The starting design is a nanobody that meets its target, a DUF1795 domain-containing protein from Deinococcus, with all three CDR loops and part of its framework.

Target: MIRFLFLPTSCFLFALGSGLAAPLSDSAAPFQVNVPDGWVQRPYPNHLPGVLVIAPGTPPPVVLQFFYAPHKGKPNDTKMLADFIGGVEESMRGDGRGSVKQLSTRSLDVDGIKGTERQYDLTLKANGVTVRTKIWYGVSAKNLLSFQTTIGTAATPAQAAAFDKALKTVKFKR

Starting nanobody: QVQLQESGGGLVQAGGSLRLSCAASGSTDNIYLVGWYRQAPGKQREFVAISLLIQLNYAGSVKGRFTISRDNAKNTVYLQMNSLEPEDTAVYYCNVQNVDGEYWGQGTQVTVSA

Modelled complex:
């Protein structure tokens, strides 16, 4: 039957979208990035520009965050970047409900933008559970950029690798 | 589905404290974001506090005075409001998000008198 020949078999093999990549739902973003197919995409909170990408599971074992904000600073504005990352680290400490241990910091280029990658272990006081958080942040000509993941203990290896895979697909719009 | 019921609002003098509660029922295990928003008369609804998993963010006007928290055993989200000012007068709304959608409470009035 002709209709069967025009239907890609992969559509049925990926009925819930697991295992393939999908574009971000935010077409206004100043970049393209591929994220795991079948993960739920939601607007960034508080009407801020960006997207949350949530792995299947209860509770969700991985969340990706792709945030961007217009700025009027200069590229490589060190004060703006220091203020930004300081605020992110304060939010991770959560009014003392958890401890934050910085594991690494390094320069990392993402599609020609020189940014910084940091990794942390966040340990919750309530249950002693430690989760891994990673951030890449940088400044383009027009935007402050922050790409983050939180990786819970129930994440599969594929889910835990999703941020690094997505980051390799980033293409900034010129 | 998640259903939300807010309580704890009321009238308080400037400098006082209130604790808002938001009882959640339904699919509470897959909630990844909880938050509080407020709307003063004649103004747009504004962000107050959110918890995205373990990360906390506050509006600049409330930072250091307000604390968001969650009691998973009671499926309840809290907003502790200290050092209240008349400018904090608003209807406060609880918000949660899970993979199926976004849910709002009906709001609770907070009035701060001089």
């Amino acid at each position: 039957m002709i209709r069967f020949l025009f239907l890609p078999t992969s559509c049925f093999l990926f009925a819930l979208g697991s295992g393939l990549a999908a574009p971000l739902s935010d077409s206004a973003a100043p970049f393209q990035v591929n994220v795991p197919d079948g993960w739920v995409q939601r607007p960034y909170p508080n009407h801020l520009p960006g997207v949350l990408v949530i792995a299947p599971g209860t509770p969700p074992p991985v969340v990706l965050q792709f945030f961007y904000a217009p700025h009027k600073g200069k590229p490589n504005d060190t004060k703006m970047l220091a203020d930004f990352i300081g605020g992110v680290e304060e939010s991770m400490r959560g009014d003392g409900r958890g401890s934050v241990k910085q594991l690494s910091t390094r320069s990392l280029d993402v599609d020609g933008i020189k940014g910084t990658e940091r990794q942390y272990d966040l340990t919750l006081k309530a249950n002693g559970v430690t989760v891994r958080t990673k951030i890449w942040y940088g400044v383009s000509a027009k935007n402050l950029l922050s790409f983050q993941t939180t990786i819970g203990t129930a994440a599969t290896p594929a889910q835990a690798a999703a941020f690094d895979k997505a980051l390799k697909t980033v293409k900034f719009k010129r | 589905q998640v259903q939300l019921q807010e309580s704890g609002g009321g009238l308080v003098q400037a400098g006082g404290s209130l604790r808002l509660s938001c009882a959640a029922s339904g699919s509470t295990d897959n909630i990844y974001l909880v938050g509080w928003y407020r709307q003063a008369p004649g103004k747009q609804r504004e962000f107050v506090a959110i918890s995205l998993l373990i990360q906390l963010n506050y509006a600049g006007s409330v930072k250091g005075r307000f604390t968001i928290s969650r009691d998973n055993a009671k499926n309840t989200v809290y907003l502790q409001m200290n050092s209240l000012e008349p400018e904090d007068t608003a209807v406060y709304y609880c918000n949660v998000q899970n993979v199926d959608g976004e849910y709002w409470g009906q709001g609770t009035q907070v009035t701060v008198s001089a």

Numbering runs sequentially along each chain, not by an antibody scheme. CDR1 lies against target Pro45, Leu52, Ile54 and Thr58, while CDR3 reaches target Val40 and Arg42. CDR2 touches target Leu122, Leu124 and the stretch from Ser91 to Arg97. Nothing here has been made or tested in a lab: structures and binding effects alike are predictions. Each variant is built on, and compared with, the best design so far, called the template.

## Position 58

Threonine in place of Tyr58 is predicted to bind far worse. The tyrosine rests against target Asp95 and hydrogen-bonds to it. Threonine keeps a hydroxyl but probably lacks the reach, although the variant has no reliable structure to confirm this.

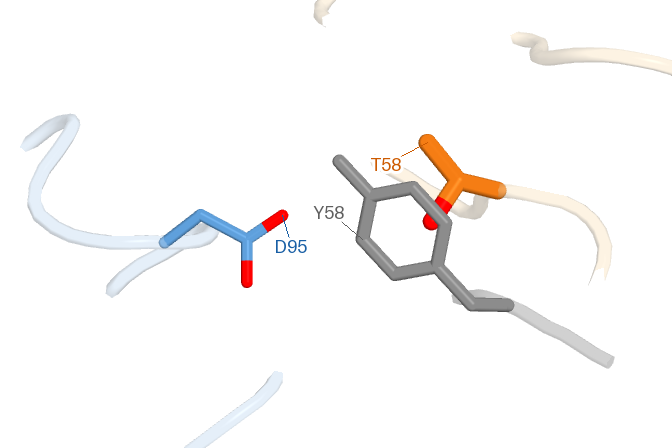
Threonine (new, orange) replaces Tyr58 (old, gray) beside target Asp95 (blue). Throughout, dashed lines are the polar contacts of just the one model drawn; the text goes by what most predictions agree on, which may be fewer bonds.

## Positions 54 and 55

Aspartate in place of Ile54, with histidine in place of Gln55, is expected to reduce affinity sharply. The isoleucine nestles against target Leu122 and Leu124, and the glutamine hydrogen-bonds to target Gln65 and Gln148. The variant cannot be placed with confidence; a charge among leucines or disrupted hydrogen bonds could be responsible.

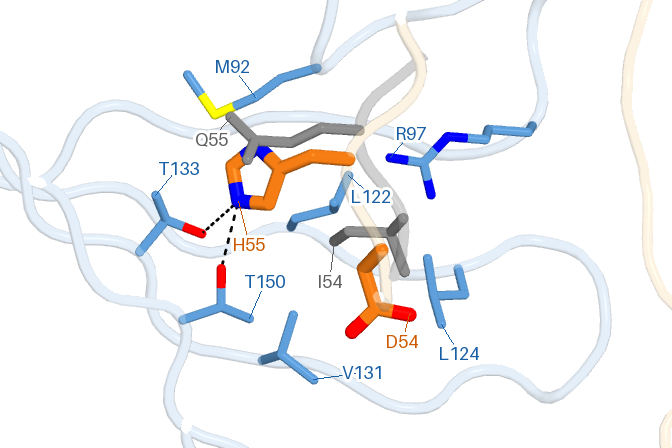
Asp54 and His55 with target Met92, Arg97, Leu122 and Leu124.

## Position 99

Arginine in place of Val99 is predicted to bind better, and this variant becomes the template. Arginine keeps valine's contacts with target Val40, Ile54 and Arg42, and adds hydrogen bonds to the backbone of target Ile54 and Ala55. Its long stem and polar tip plausibly suit a hydrophobic patch edged by carbonyls. Elsewhere, target Arg97 trades hydrogen bonds with CDR2 for one with framework Ile68.

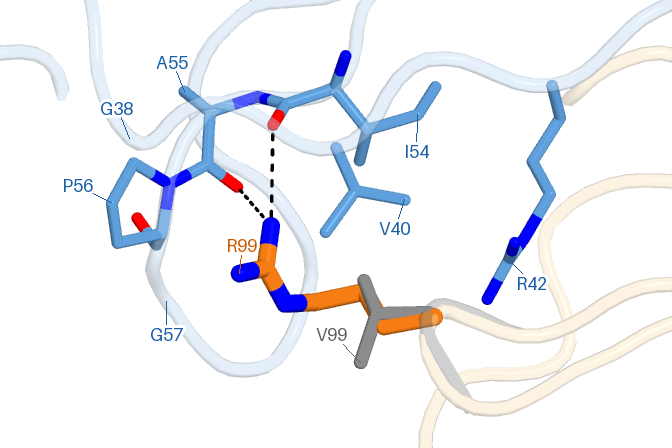
Arg99 replacing valine near target Val40, Arg42, Ile54 and Ala55.

## Positions 99 and 102

With leucine in place of Arg99 and aspartate in place of Glu102, the variant is inferior by the score. Leucine preserves the packing and adds target Pro56, but cannot make arginine's side-chain hydrogen bonds. The shorter Asp102 lets go of target Pro45. Either loss could matter.

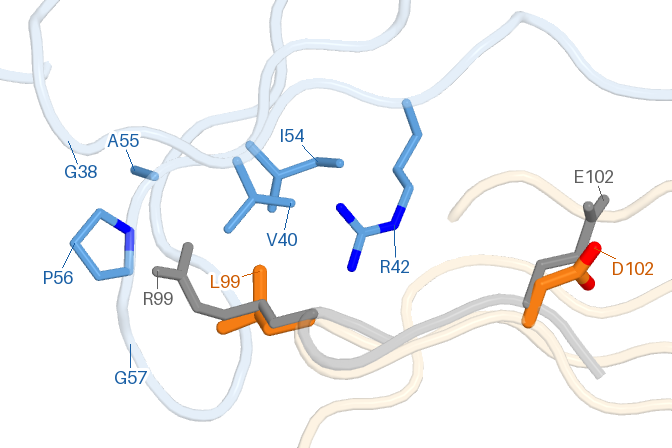
The Leu99 and Asp102 mutations, with target Val40, Ile54 and Pro56.

## Position 30

Serine in place of Asn30 is predicted to be neutral. Both small polar residues lean on target Thr58, suggesting that the amide is dispensable. The template keeps asparagine.

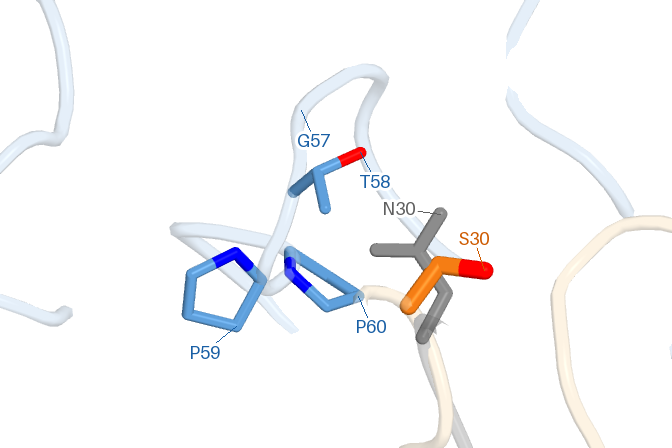
Ser30 replacing asparagine beside target Gly57 through Pro60.

## Positions 56 and 58

Phenylalanine in place of Leu56 and glutamine in place of Tyr58 are together predicted to be highly deleterious. Leu56 makes a backbone hydrogen bond with target Ser91 and lies over target Gly94 and Asp95. No dependable pose emerges. A bulkier ring may crowd this loop, or glutamine may fail to reproduce tyrosine's hold on target Asp95.

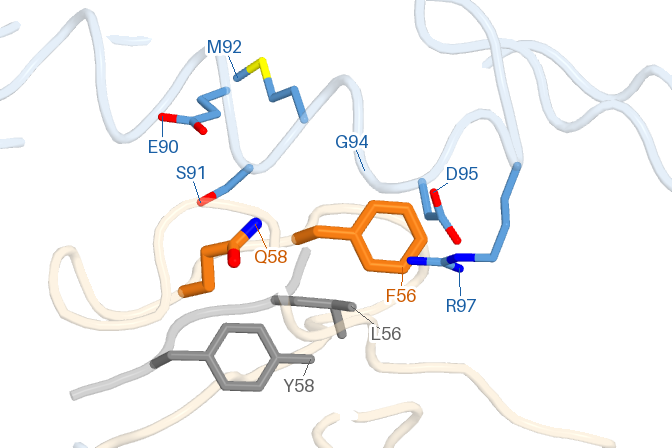
Phe56 and Gln58 with target Ser91, Gly94 and Asp95.

## Position 52

Aspartate in place of the binder's Leu52 is predicted to diminish binding greatly. The original side chain sits against the target's own Leu52 and Gln65. The variant's placement is uncertain, but stripping water from a carboxylate to fit it there would probably be costly.

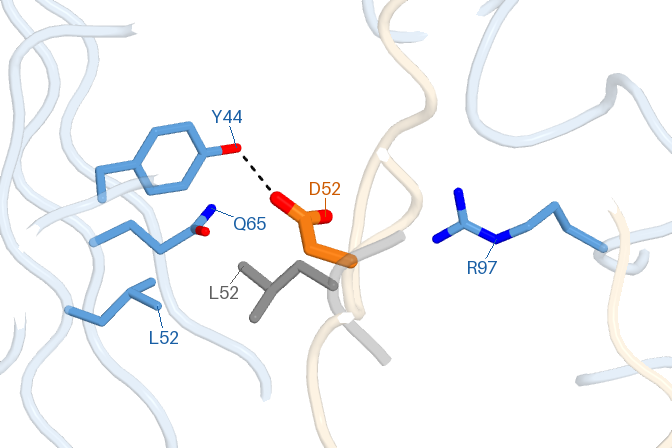
Asp52 replacing leucine near target Tyr44, Leu52 and Gln65.

## Positions 56 and 101

Isoleucine in place of Leu56, plus threonine in place of Gly101, is expected to reduce affinity. Local contacts hardly change, but binder Ile68 and Arg99 lose backbone hydrogen bonds to target Arg97 and Arg42, respectively. Both new side chains branch close to the backbone, which may strain their loops.

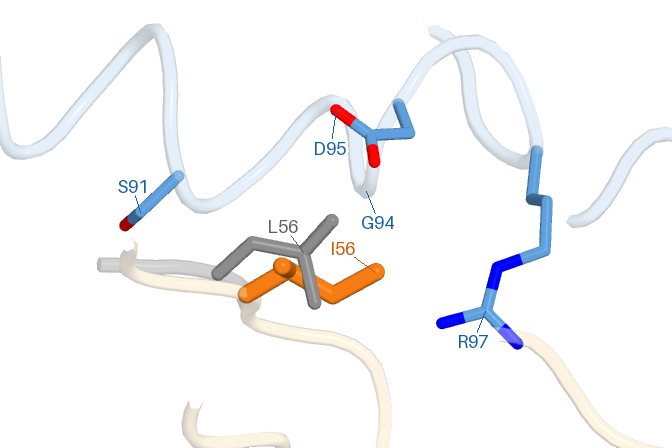
Ile56 replacing leucine beside target Ser91, Gly94 and Asp95.

## Position 98

A variant with aspartate in place of Asn98 is predicted to bind worse. Either residue only grazes target Arg42, so the contacts do not explain the result.

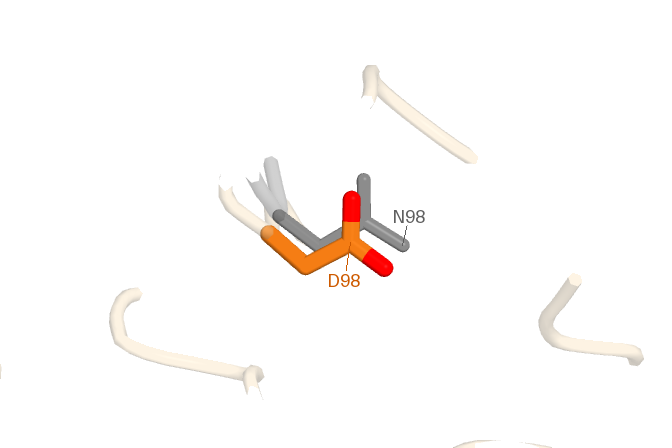
Asp98 replacing asparagine, with no target residue close enough to draw.

## Position 99 with glutamate

Glutamate in place of Arg99 is far inferior by the score. The backbone hydrogen bond to target Arg42 survives, but the packing against target Val40 and Ile54 goes, along with the bonds to the target backbone at Ile54 and Ala55. A likely reason is that a carboxylate cannot donate hydrogen bonds to carbonyls.

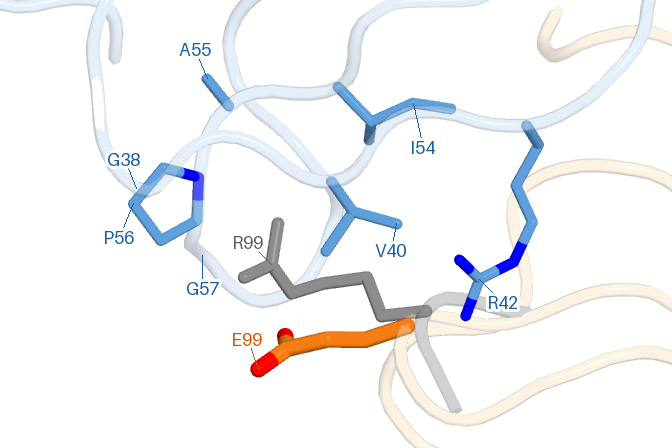
Glu99 replacing arginine near target Val40, Arg42 and Ile54.

## Positions 33 and 101

Pairing isoleucine in place of Leu33 with threonine in place of Gly101 is predicted to diminish binding severely. Leucine rests on target Pro45, which isoleucine merely brushes, while position 101 stays peripheral. CDR2 also loses contacts, including Gln55's hydrogen bond to target Gln65, so the disturbance seems to spread.

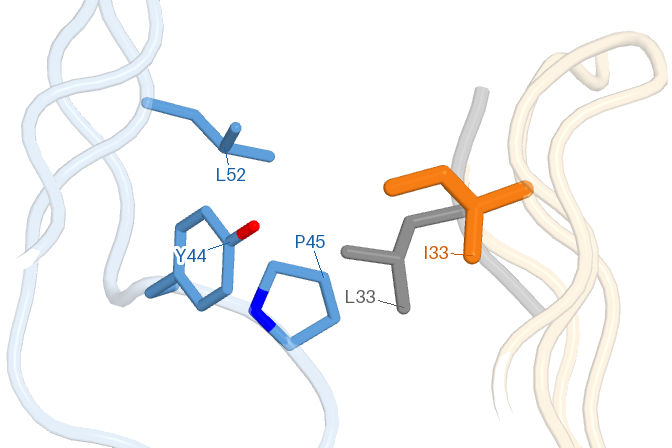
Ile33 replacing leucine near target Tyr44, Pro45 and Leu52.

## Positions 100 and 102

Glutamate in place of Asp100 and aspartate in place of Glu102 are together expected to enhance affinity, and both join Arg99 in the template. Position 100 keeps its backbone hydrogen bond to target Arg42. Asp102 eases away from target Pro45, while framework Trp104 gains contact with target Asn46. The pair may let the framework settle closer, but neither mutation can take the credit alone.

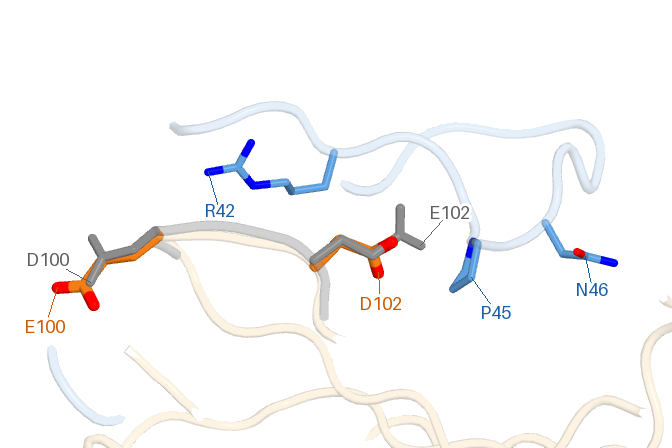
Glu100 and Asp102 with target Arg42, Pro45 and Asn46.

## Positions 32 and 101

Asparagine in place of Tyr32, with lysine in place of Gly101, is predicted to be strongly deleterious. The tyrosine ring covers target Leu52 and Ile54, a job ill suited to a small amide, and lysine could bring positive charge near target Arg42. Without a trustworthy structure for the variant, both explanations are tentative.

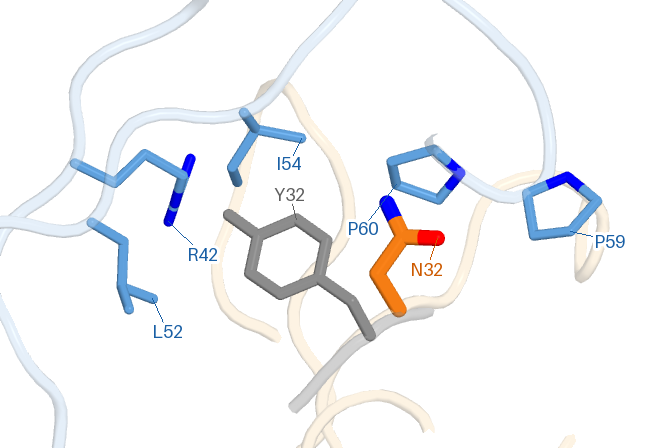
Asn32 replacing tyrosine near target Leu52, Ile54 and Pro60.

## Positions 31 and 97

Phenylalanine in place of Ile31 and glutamate in place of Gln97 give a variant predicted to bind worse. Position 31 makes no lasting target contact either way. Gln97 hydrogen-bonds to the backbone of target Pro43, and glutamate, lacking an amide donor, loses that bond. Framework Tyr37 and Arg45 also give up contacts around target Asn46.

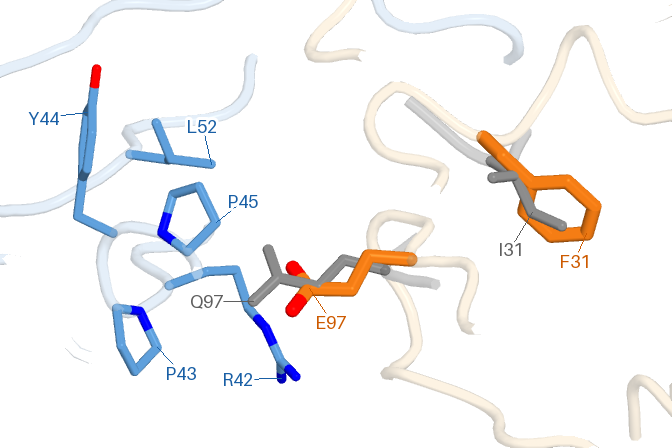
The Phe31 and Glu97 mutations, with target Arg42, Pro43 and Pro45.

## Positions 54 and 97

Valine in place of Ile54, combined with glutamate in place of Gln97, is expected to reduce affinity greatly. Valine still reaches target Leu122 and Leu124. Glu97 exchanges the bond to target Pro43 for a salt bridge with target Arg42, and the nanobody shifts, pulling Tyr37 off target Pro45 and Asn46.

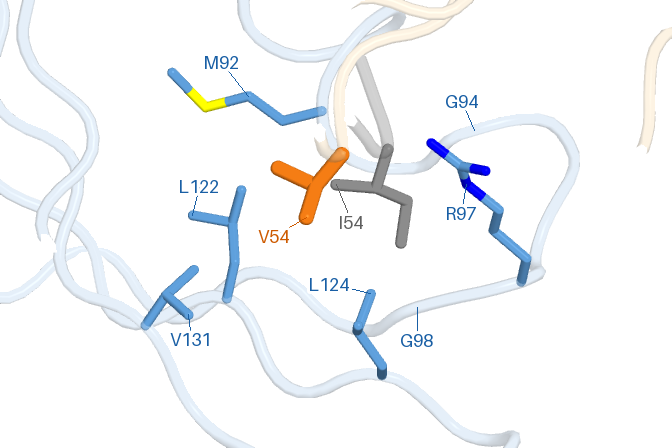
Val54 replacing isoleucine near target Arg97, Leu122 and Leu124.

## Position 97

On its own, glutamate in place of Gln97 is predicted to bind far worse. Again the salt bridge with target Arg42 forms and the nanobody moves, while framework Arg45 loses its hydrogen bonds to target Asn46. The charge pair apparently cannot repay those losses and the missing bond to target Pro43. This mutation could account for both preceding results, though the contacts leave unclear why the drop is smaller alongside Phe31.

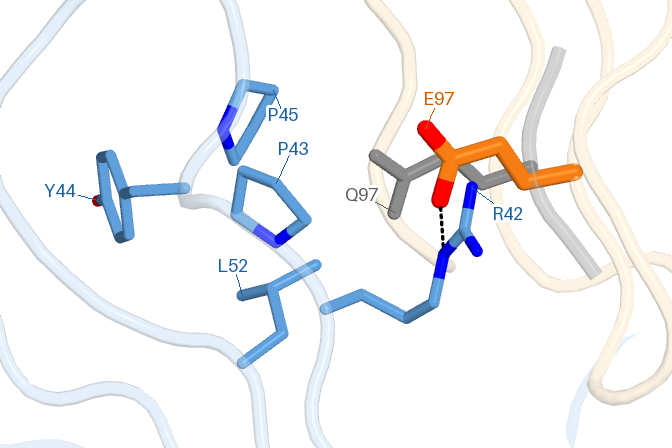
Glu97 replacing glutamine beside target Arg42 and Pro43.

## Position 99 with valine

Valine in place of Arg99, restoring the starting residue, is predicted to diminish binding steeply. In this template, arginine packs against target Val40 and Ile54, although its earlier bonds to the nearby backbone no longer appear. Valine loses that packing and holds only the backbone bond to target Arg42, suggesting that reach matters here.

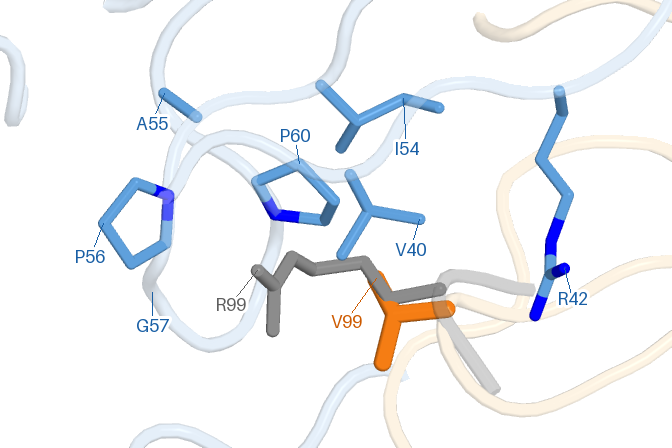
Val99 replacing arginine near target Val40, Arg42 and Ile54.

## Positions 32 and 99

Phenylalanine in place of Tyr32, together with valine in place of Arg99, is far inferior by the score. The ring still covers target Leu52 and Ile54, but Val99 touches only target Val40, and the nanobody shifts. Valine alone already causes a large predicted drop, so this says little about the tyrosine hydroxyl.

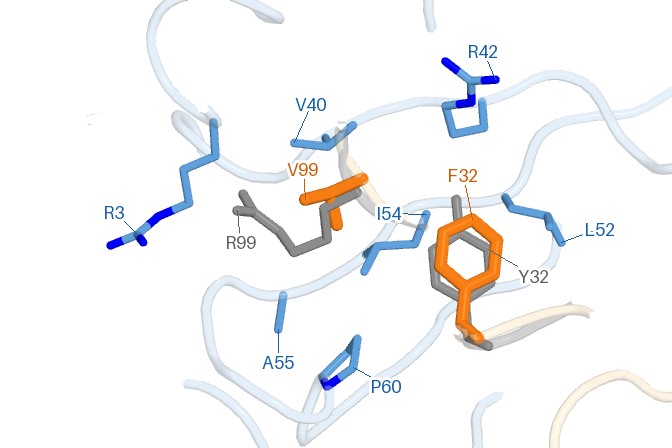
Phe32 and Val99 with target Val40, Leu52 and Ile54.

## The resulting design

The best design has arginine in place of Val99, glutamate in place of Asp100 and aspartate in place of Glu102. It is predicted to bind far better than the start, with a confidently modelled interface.

Final nanobody: QVQLQESGGGLVQAGGSLRLSCAASGSTDNIYLVGWYRQAPGKQREFVAISLLIQLNYAGSVKGRFTISRDNAKNTVYLQMNSLEPEDTAVYYCNVQNREGDYWGQGTQVTVSA

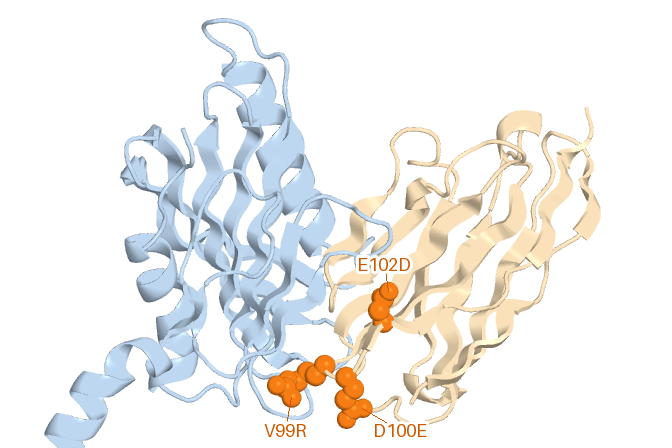
The final complex, with the target pale blue, the binder pale orange and the mutated side chains as orange spheres.

## What this target wants

In CDR3, the predictions favor arginine at 99, long enough to lie across target Val40 and Ile54, and a neutral amide at 97 for the backbone of target Pro43. Glu100 and Asp102 are favored as a pair, with framework Tyr37, Arg45 and Trp104 gathered around target Pro45 and Asn46.

Elsewhere they favor keeping an aromatic ring at binder position 32, leucines at 33, 52 and 56, a hydrophobic residue at 54, glutamine at 55, and tyrosine at 58 to reach target Asp95. The evidence is clearest for 52 and 58, since the others change only in pairs. Position 30 tolerates serine.

The predictions argue against acidic side chains at 52, 97, 98 and 99, even where a salt bridge is on offer, and more tentatively against replacing Gly101.